# Fitting a minibinder to an archaeal winged helix domain

How does a small protein grip a surface that is both oily and charged? This site presents leucine, isoleucine and phenylalanine side chains, mostly on helices, among acidic and basic groups that prefer water. It belongs to the target, an archaeal ArnR1-like winged helix-turn-helix domain-containing protein.

Target sequence: MHYKREGLDIIMMLLSSMKERRTITQIMHAARLDTRTSSKYVQILLKRGLIERIDDGGGRVCYNITEKGSRFLLLCEELKNILKDNASEEISLIYI

Starting 89-residue minibinder: MSEEEKKEIKKKKNKKAIKLLLRILKFLEDNPGDDFLFPLLMESALRALNELIKVGDEGDRRELRKIAKRFKKVAKKNGIDVSKFKFAQ

Predicted starting complex, target first:
Amino acid sequence: MHYKREGLDIIMMLLSSMKERRTITQIMHAARLDTRTSSKYVQILLKRGLIERIDDGGGRVCYNITEKGSRFLLLCEELKNILKDNASEEISLIYI
Amino acid sequence: MSEEEKKEIKKKKNKKAIKLLLRILKFLEDNPGDDFLFPLLMESALRALNELIKVGDEGDRRELRKIAKRFKKVAKKNGIDVSKFKFAQ
């Protein structure tokens, strides 16, 4: 039974990949996640206002990081660096 | 690099960590709600804070404990369960 969630590490990877406009397929590839898992994370990020949905007019739906998402990502990156420097590198961000 | 140089670098990083924790606290205070995602950042910050209390000098520990109280207050206000976190005294 796998109760460990990749937690904030996956969120950080997804947000970083969406610094440029990304389709769901590009997000799946960047995160190496299946369609169901990728869609679940995208919905979470949308609900929290960390990314936004952009219709490009050609029938493609894209996602892009918001200003709030960029601030969240920066704080997470700096926090991870501090944890790496001050404690075991094996300490992961909290699972949910 | 000598052990003394490593120790000095770590003290400087601890002071930067305190500043970061204050920025995280400000972000969470400014973005209230029952946002599921922000508990992830809160819990990670609390873990970092607890580690820093263990290794900090007396002045840093005092400040970190004040910050911890503010984090817990924000968590309770937003319905985030932090009862499993027991900070070093």
């Amino acid at each position: 039974m796998h109760y460990k969630r990749e937690g904030l590490d996956i969120i950080m990877m997804l947000l970083s990949s969406m610094k440029e406009r990304r389709t769901i397929t590009q997000i799946m590839h960047a995160a190496r996640l299946d369609t169901r898992t990728s869609s679940k994370y995208v919905q979470i990020l949308l609900k929290r206002g960390l990314i936004e949905r952009i219709d490009d007019g050609g029938g493609r739906v894209c996602y892009n990081i918001t200003e709030k998402g960029s601030r969240f990502l920066l704080l997470c990156e700096e926090l991870k660096n501090i944890l790496k420097d001050n404690a075991s590198e094996e300490i992961s961000l909290i699972y949910i | 690099m000598s052990e003394e140089e490593k120790k000095e670098i770590k003290k400087k990083k601890n002071k930067k960590a305190i500043k970061l924790l204050l920025r995280i606290l400000k972000f969470l205070e400014d973005n209230p709600g029952d946002d599921f995602l922000f508990p992830l950042l809160m819990e990670s910050a609390l873990r970092a804070l607890n580690e820093l209390i263990k290794v900090g000098d007396e002045g840093d520990r005092r400040e970190l404990r004040k910050i911890a109280k503010r984090f817990k207050k924000v968590a309770k206000k937003n319905g985030i369960d932090v009862s499993k976190f027991k900070f070093a005294q």

All structures and binding outcomes here are computed, not measured in a laboratory. Each step makes replacements in the incumbent, the best binder so far, and is judged against it.

## Step 1

Does changing arginine 23 to valine and leucine 37 to aspartate reduce affinity?

Prediction: Yes, affinity seems to fall sharply, so the incumbent stays.

On the binder's second helix, Leu37 nestles against target Ile11, Ile44, Arg48 and Leu50, whereas aspartate only grazes Ile11. On the first helix, Val23 forfeits a salt bridge to target Glu78, and the binder shifts. Either loss could be responsible.

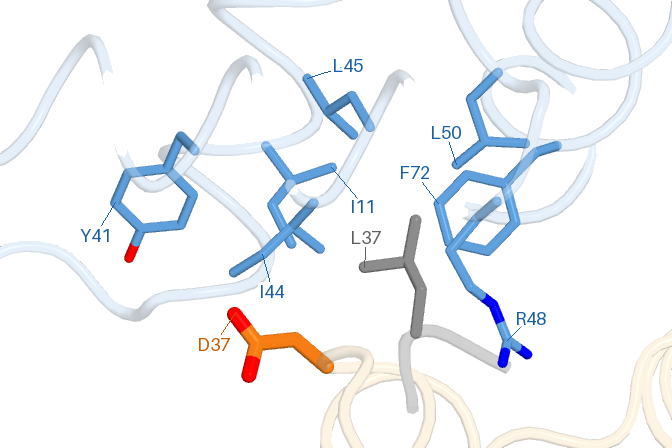
Leucine 37 to aspartate, with the old side chain gray, the new one orange, and target residues including Ile11, Ile44 and Arg48 blue. Each close-up shows one of several predicted models, with close polar atoms joined by dashes; a bond that most other predictions lack is treated as absent in the text.

## Step 2

What does changing serine 44 to valine and arginine 47 to phenylalanine do to binding?

Prediction: Nothing notable; binding holds steady and the incumbent remains.

Both second-helix positions keep their partners, while valine adds target Leu8 and phenylalanine adds target Ile94. Extra nonpolar contact apparently need not bring a gain.

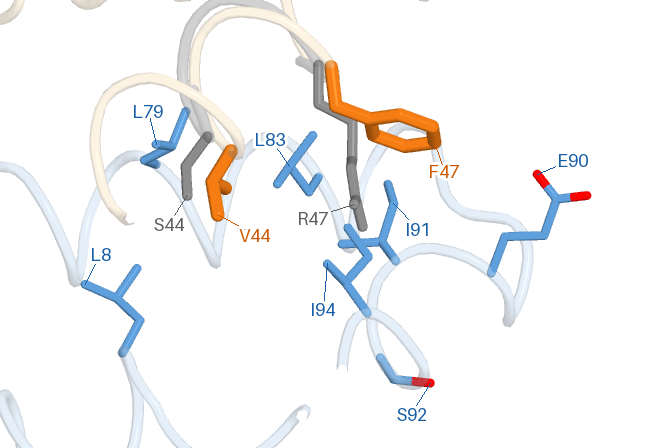
Serine 44 to valine and arginine 47 to phenylalanine, near target Leu8, Leu79, Ile91 and Ile94.

## Step 3

Is binding preserved on changing lysine 13 to glutamate and leucine 37 to phenylalanine?

Prediction: Yes, essentially preserved, though neither replacement is kept.

The first helix loses its salt bridge from Lys13 to target Asp85. As the binder resettles, Phe37 trades target Ile11 and Ile44 for Lys68 and Phe72, so gains may offset losses.

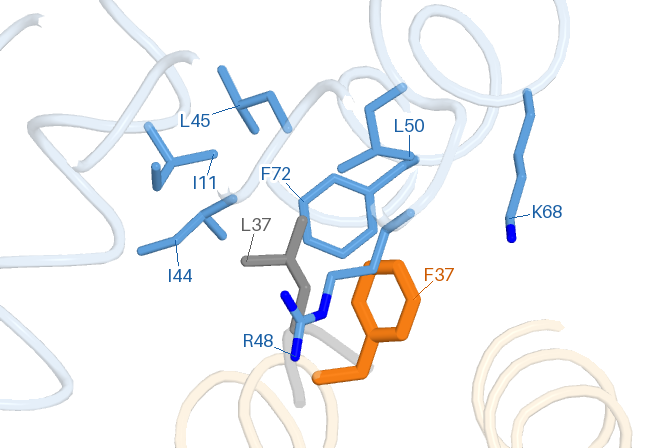
Leucine 37 to phenylalanine, among target Arg48, Leu50, Lys68 and Phe72.

## Step 4

Is changing phenylalanine 36 to valine and alanine 48 to valine harmful or helpful to the complex?

Prediction: Helpful. This variant becomes the incumbent.

In the binder's loop, Phe36 has no lasting partner, but valine meets target Tyr3. On the second helix, Val48 keeps alanine's contact with target Leu83 and adds Leu79, plausibly filling spare room. The two contributions cannot be separated.

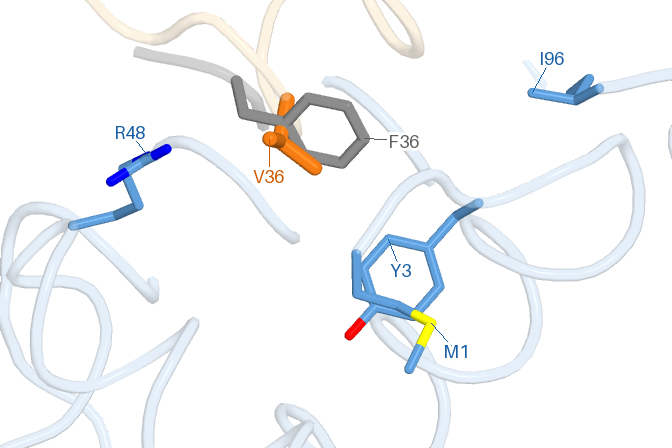
Phenylalanine 36 to valine, near target Tyr3 and Arg48.

## Step 5

Does changing phenylalanine 27 to leucine and serine 44 to phenylalanine reduce affinity?

Prediction: Yes, affinity seems to drop steeply. Both are discarded.

Phe27, on the first helix, lies against target Lys68, Phe72 and Leu75; leucine merely brushes the last two. Phe44 reaches beyond target Leu79 to Leu8, Lys80 and Leu83, and the binder moves. Losing one ring or accommodating the other could explain the drop.

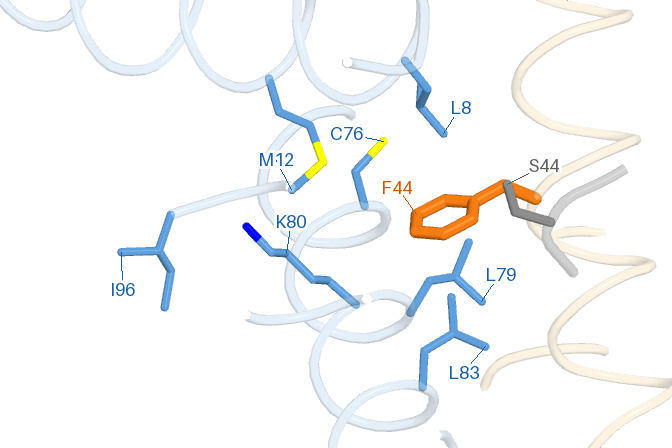
Serine 44 to phenylalanine, beside target Leu8, Leu79, Lys80 and Leu83.

## Step 6

What does changing asparagine 31 to leucine do to binding?

Prediction: It weakens binding greatly, and the incumbent stands.

The binder's loop residue Asn31 hydrogen-bonds to target Lys68. Leucine's side chain cannot, and it only skims target Arg48 in a displaced complex. This lone replacement suggests that the polar link helps position the binder.

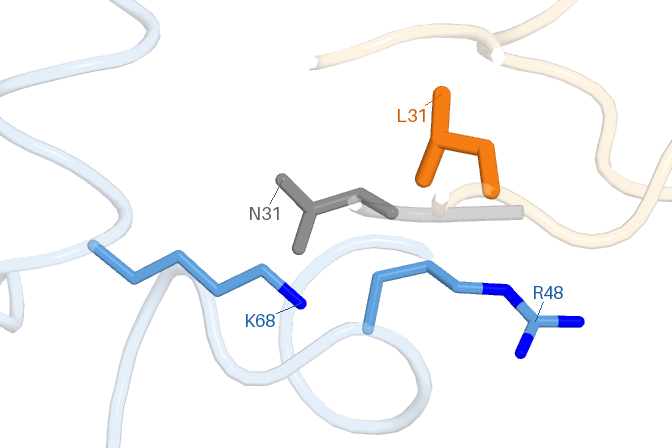
Asparagine 31 to leucine, with target Arg48 and Lys68.

## Step 7

Is binding preserved on changing alanine 17 to phenylalanine and alanine 45 to leucine?

Prediction: No, it is much reduced. Both alanines stay.

On the first helix, Phe17 meets target Ile82 just as alanine does; on the second, Leu45 firms up a faint contact with target Leu79. The binder shifts, however, and its Leu37 leaves target Leu50. Added bulk may be levering it out of place.

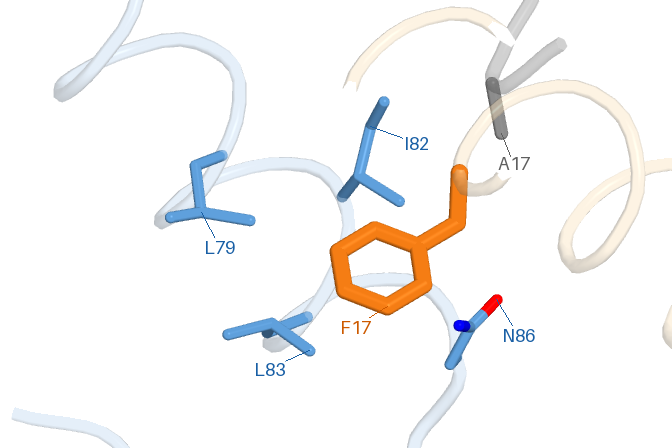
Alanine 17 to phenylalanine, near target Leu79, Ile82 and Asn86.

## Step 8

Is changing aspartate 34 to asparagine and leucine 37 to phenylalanine harmful or helpful?

Prediction: Neither; it is roughly neutral, leaving the incumbent unchanged.

Asn34 gives up the loop's salt bridge to target Arg48, but binder Pro32 and Asp35 engage that arginine, perhaps compensating. Phe37 keeps target Ile11 and exchanges leucine's other partners for Tyr41, Ile44 and Leu45, so this patch again seems to tolerate a ring.

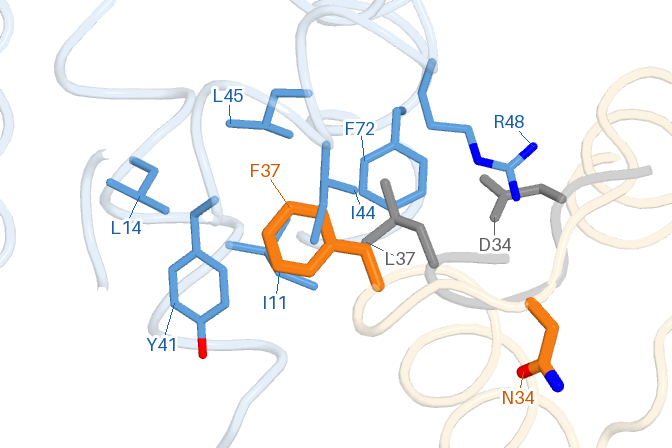
Aspartate 34 to asparagine and leucine 37 to phenylalanine, with target Ile11, Tyr41, Ile44 and Arg48.

## Step 9

Does changing leucine 21 to phenylalanine and phenylalanine 27 to alanine reduce affinity?

Prediction: Yes, affinity seems to decrease greatly. Neither carries forward.

On the first helix, Leu21 has no stable target contact, and phenylalanine scarcely reaches target Leu79. Ala27 retains only a trace of contact with target Leu75, and the binder moves. Together with step 5, this points to Phe27's importance, although neither step isolates it.

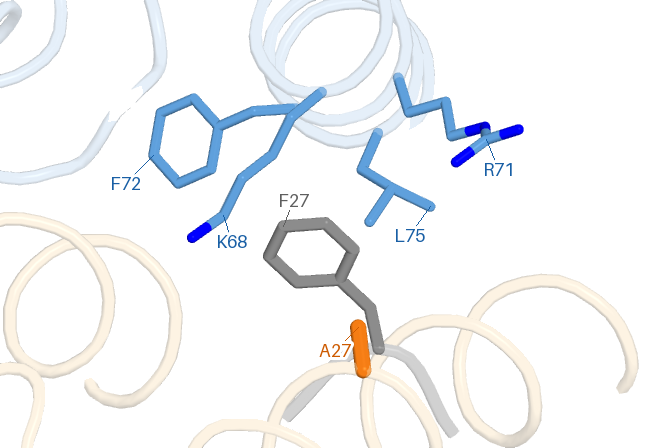
Phenylalanine 27 to alanine, facing target Lys68, Arg71, Phe72 and Leu75.

## Step 10

What does changing leucine 20 to phenylalanine do to binding?

Prediction: It weakens binding severely, so leucine stays.

From the first helix, Leu20 rests on target Glu78, Leu79 and Ile82. Phenylalanine adds target Leu75, but binder Arg23 loses that same partner, the binder shifts, and its Asp34 separates from target Arg48. The ring is probably too bulky here.

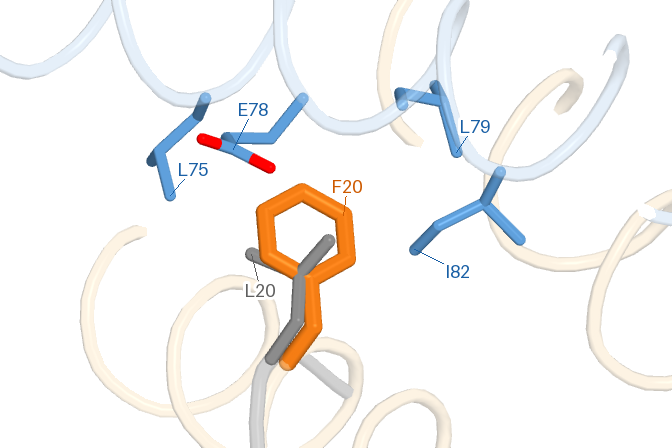
Leucine 20 to phenylalanine, against target Leu75, Glu78, Leu79 and Ile82.

## Step 11

Is binding preserved on changing leucine 20 to glutamine and aspartate 35 to methionine?

Prediction: No, it is far weaker. The incumbent holds.

Gln20 loses target Leu79, and Met35 abandons the loop aspartate's slight contact with target Arg48. Binder Phe27 and Asn31 also lose interactions with target Lys68. A polar amide may suit Leu79 poorly, though methionine could share the blame.

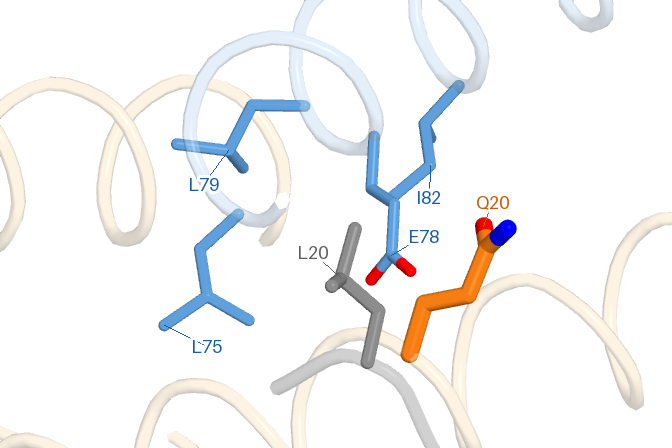
Leucine 20 to glutamine, beside target Glu78, Leu79 and Ile82.

## Step 12

Is changing phenylalanine 38 to methionine harmful or helpful to the complex?

Prediction: Helpful, and methionine joins the incumbent.

Either side chain at this second-helix position meets target Phe72, but binder Ala45 now settles onto target Leu79. Flexible methionine may let the helix sit more comfortably, though the contacts offer little explanation.

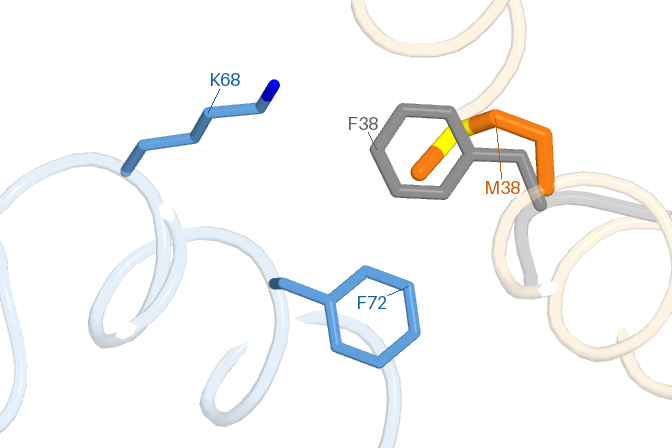
Phenylalanine 38 to methionine, with target Lys68 and Phe72.

## Step 13

Does changing leucine 41 to isoleucine and alanine 45 to glutamate reduce affinity?

Prediction: Yes, affinity seems to plunge. Both are dropped.

On the second helix, Ile41 keeps target Phe72 but loses Leu75, while Glu45 hardly reaches alanine's partner, target Leu79. The binder shifts, and its Met38 leaves target Phe72. Altered branching, a charge facing an oily surface, or both may be responsible.

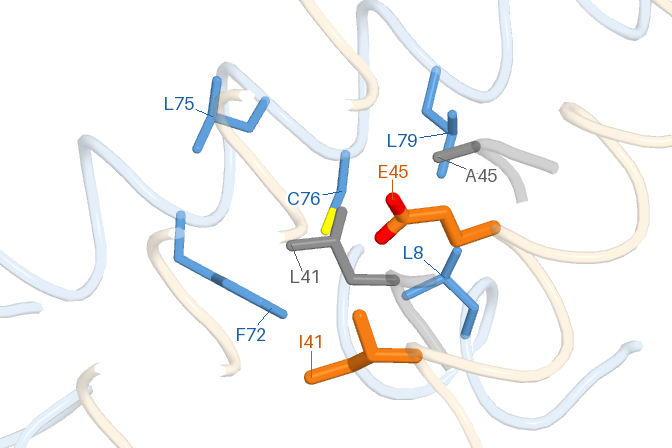
Leucine 41 to isoleucine and alanine 45 to glutamate, near target Phe72, Leu75 and Leu79.

## Step 14

What does changing arginine 47 to lysine do to binding?

Prediction: Nothing notable; binding holds steady and the incumbent is retained.

In the incumbent, Arg47 has no persistent target partner, and lysine only grazes target Leu83. Binder Ala17 loses target Ile82 without evident cost. Exchanging one loosely engaged positive side chain for another seems to matter little.

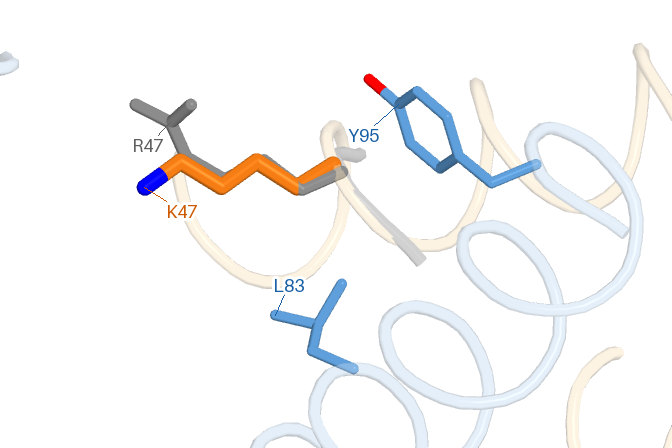
Arginine 47 to lysine, near target Leu83 and Tyr95.

## Step 15

Is binding preserved on changing serine 44 to arginine and arginine 47 to lysine?

Prediction: Preserved and improved. Both enter the incumbent.

Ser44 makes only glancing contact with target Leu8 and Leu79. Arginine lays its long chain against these and Leu83, and forms salt bridges with target Glu6 and Asp9. Binder Lys47 also rests on Leu83. Since lysine alone is neutral in step 14, Arg44 probably drives the gain, perhaps with lysine's help.

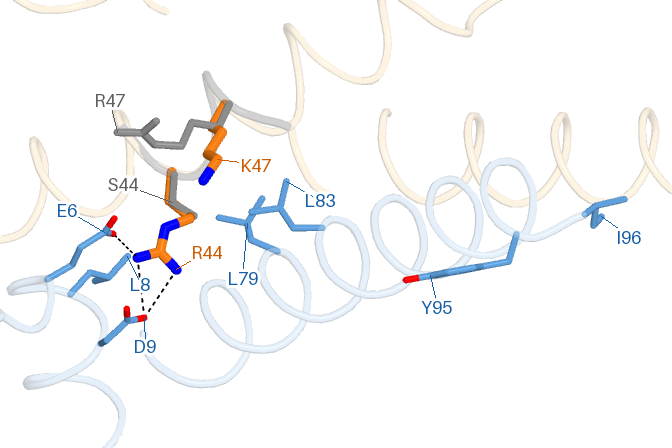
Serine 44 to arginine and arginine 47 to lysine, with target Glu6, Leu8, Asp9, Leu79 and Leu83.

## Step 16

Is changing isoleucine 53 to leucine and lysine 54 to leucine harmful or helpful?

Prediction: Neither; it is roughly neutral, and the incumbent stays.

These second-helix positions make no lasting target contact before or after. A new hydrogen bond between binder Glu51 and target Asn86 brings no clear benefit.

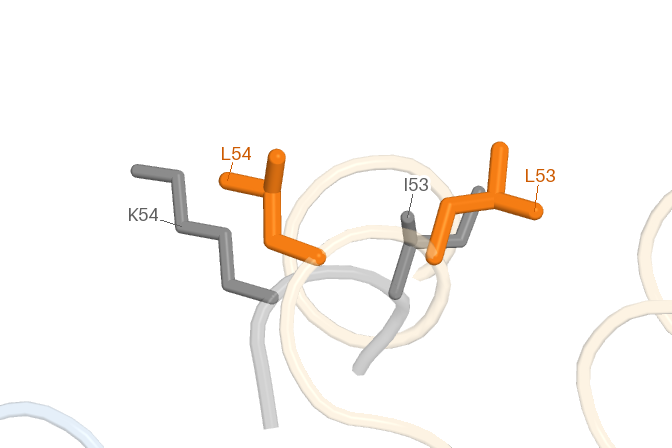
Isoleucine 53 to leucine and lysine 54 to leucine, with no target residue near enough to show.

## What this target wants

The best design overall comes from step 15, and it is predicted to bind far better than the starting binder. It carries Val36, Met38, Arg44, Lys47 and Val48.

Final sequence: MSEEEKKEIKKKKNKKAIKLLLRILKFLEDNPGDDVLMPLLMERALKVLNELIKVGDEGDRRELRKIAKRFKKVAKKNGIDVSKFKFAQ

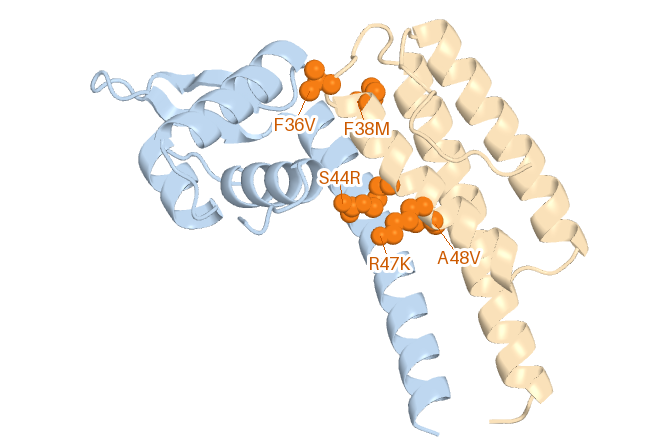
The whole final complex, with the target pale blue, the binder pale orange, and side chains that differ from the start as orange spheres.

The predictions favor a nonpolar binder face covering target Phe72, Leu75, Leu79, Ile82 and Leu83. The first helix supplies aliphatic Leu20 and Ile24 and aromatic Phe27; the second supplies flexible Met38, Leu41 and compact Val48. Binder position 37 appears to want a hydrophobic side chain, either leucine or phenylalanine.

Around that face, they favor matched polar groups: binder Arg23 with target Glu78, binder Asn31 with target Lys68, and loop contacts with target Arg48, although the Asp34 salt bridge seems replaceable. At binder position 44, arginine suits both the target's leucines and its acidic Glu6 and Asp9.

The predictions disfavor phenylalanine at binder position 20 and leucine at 31. Less certainly, because the replacements come in pairs, they warn against shrinking Phe27, enlarging Ala17 or Ala45, and placing polar or charged groups at 20, 37 or 45.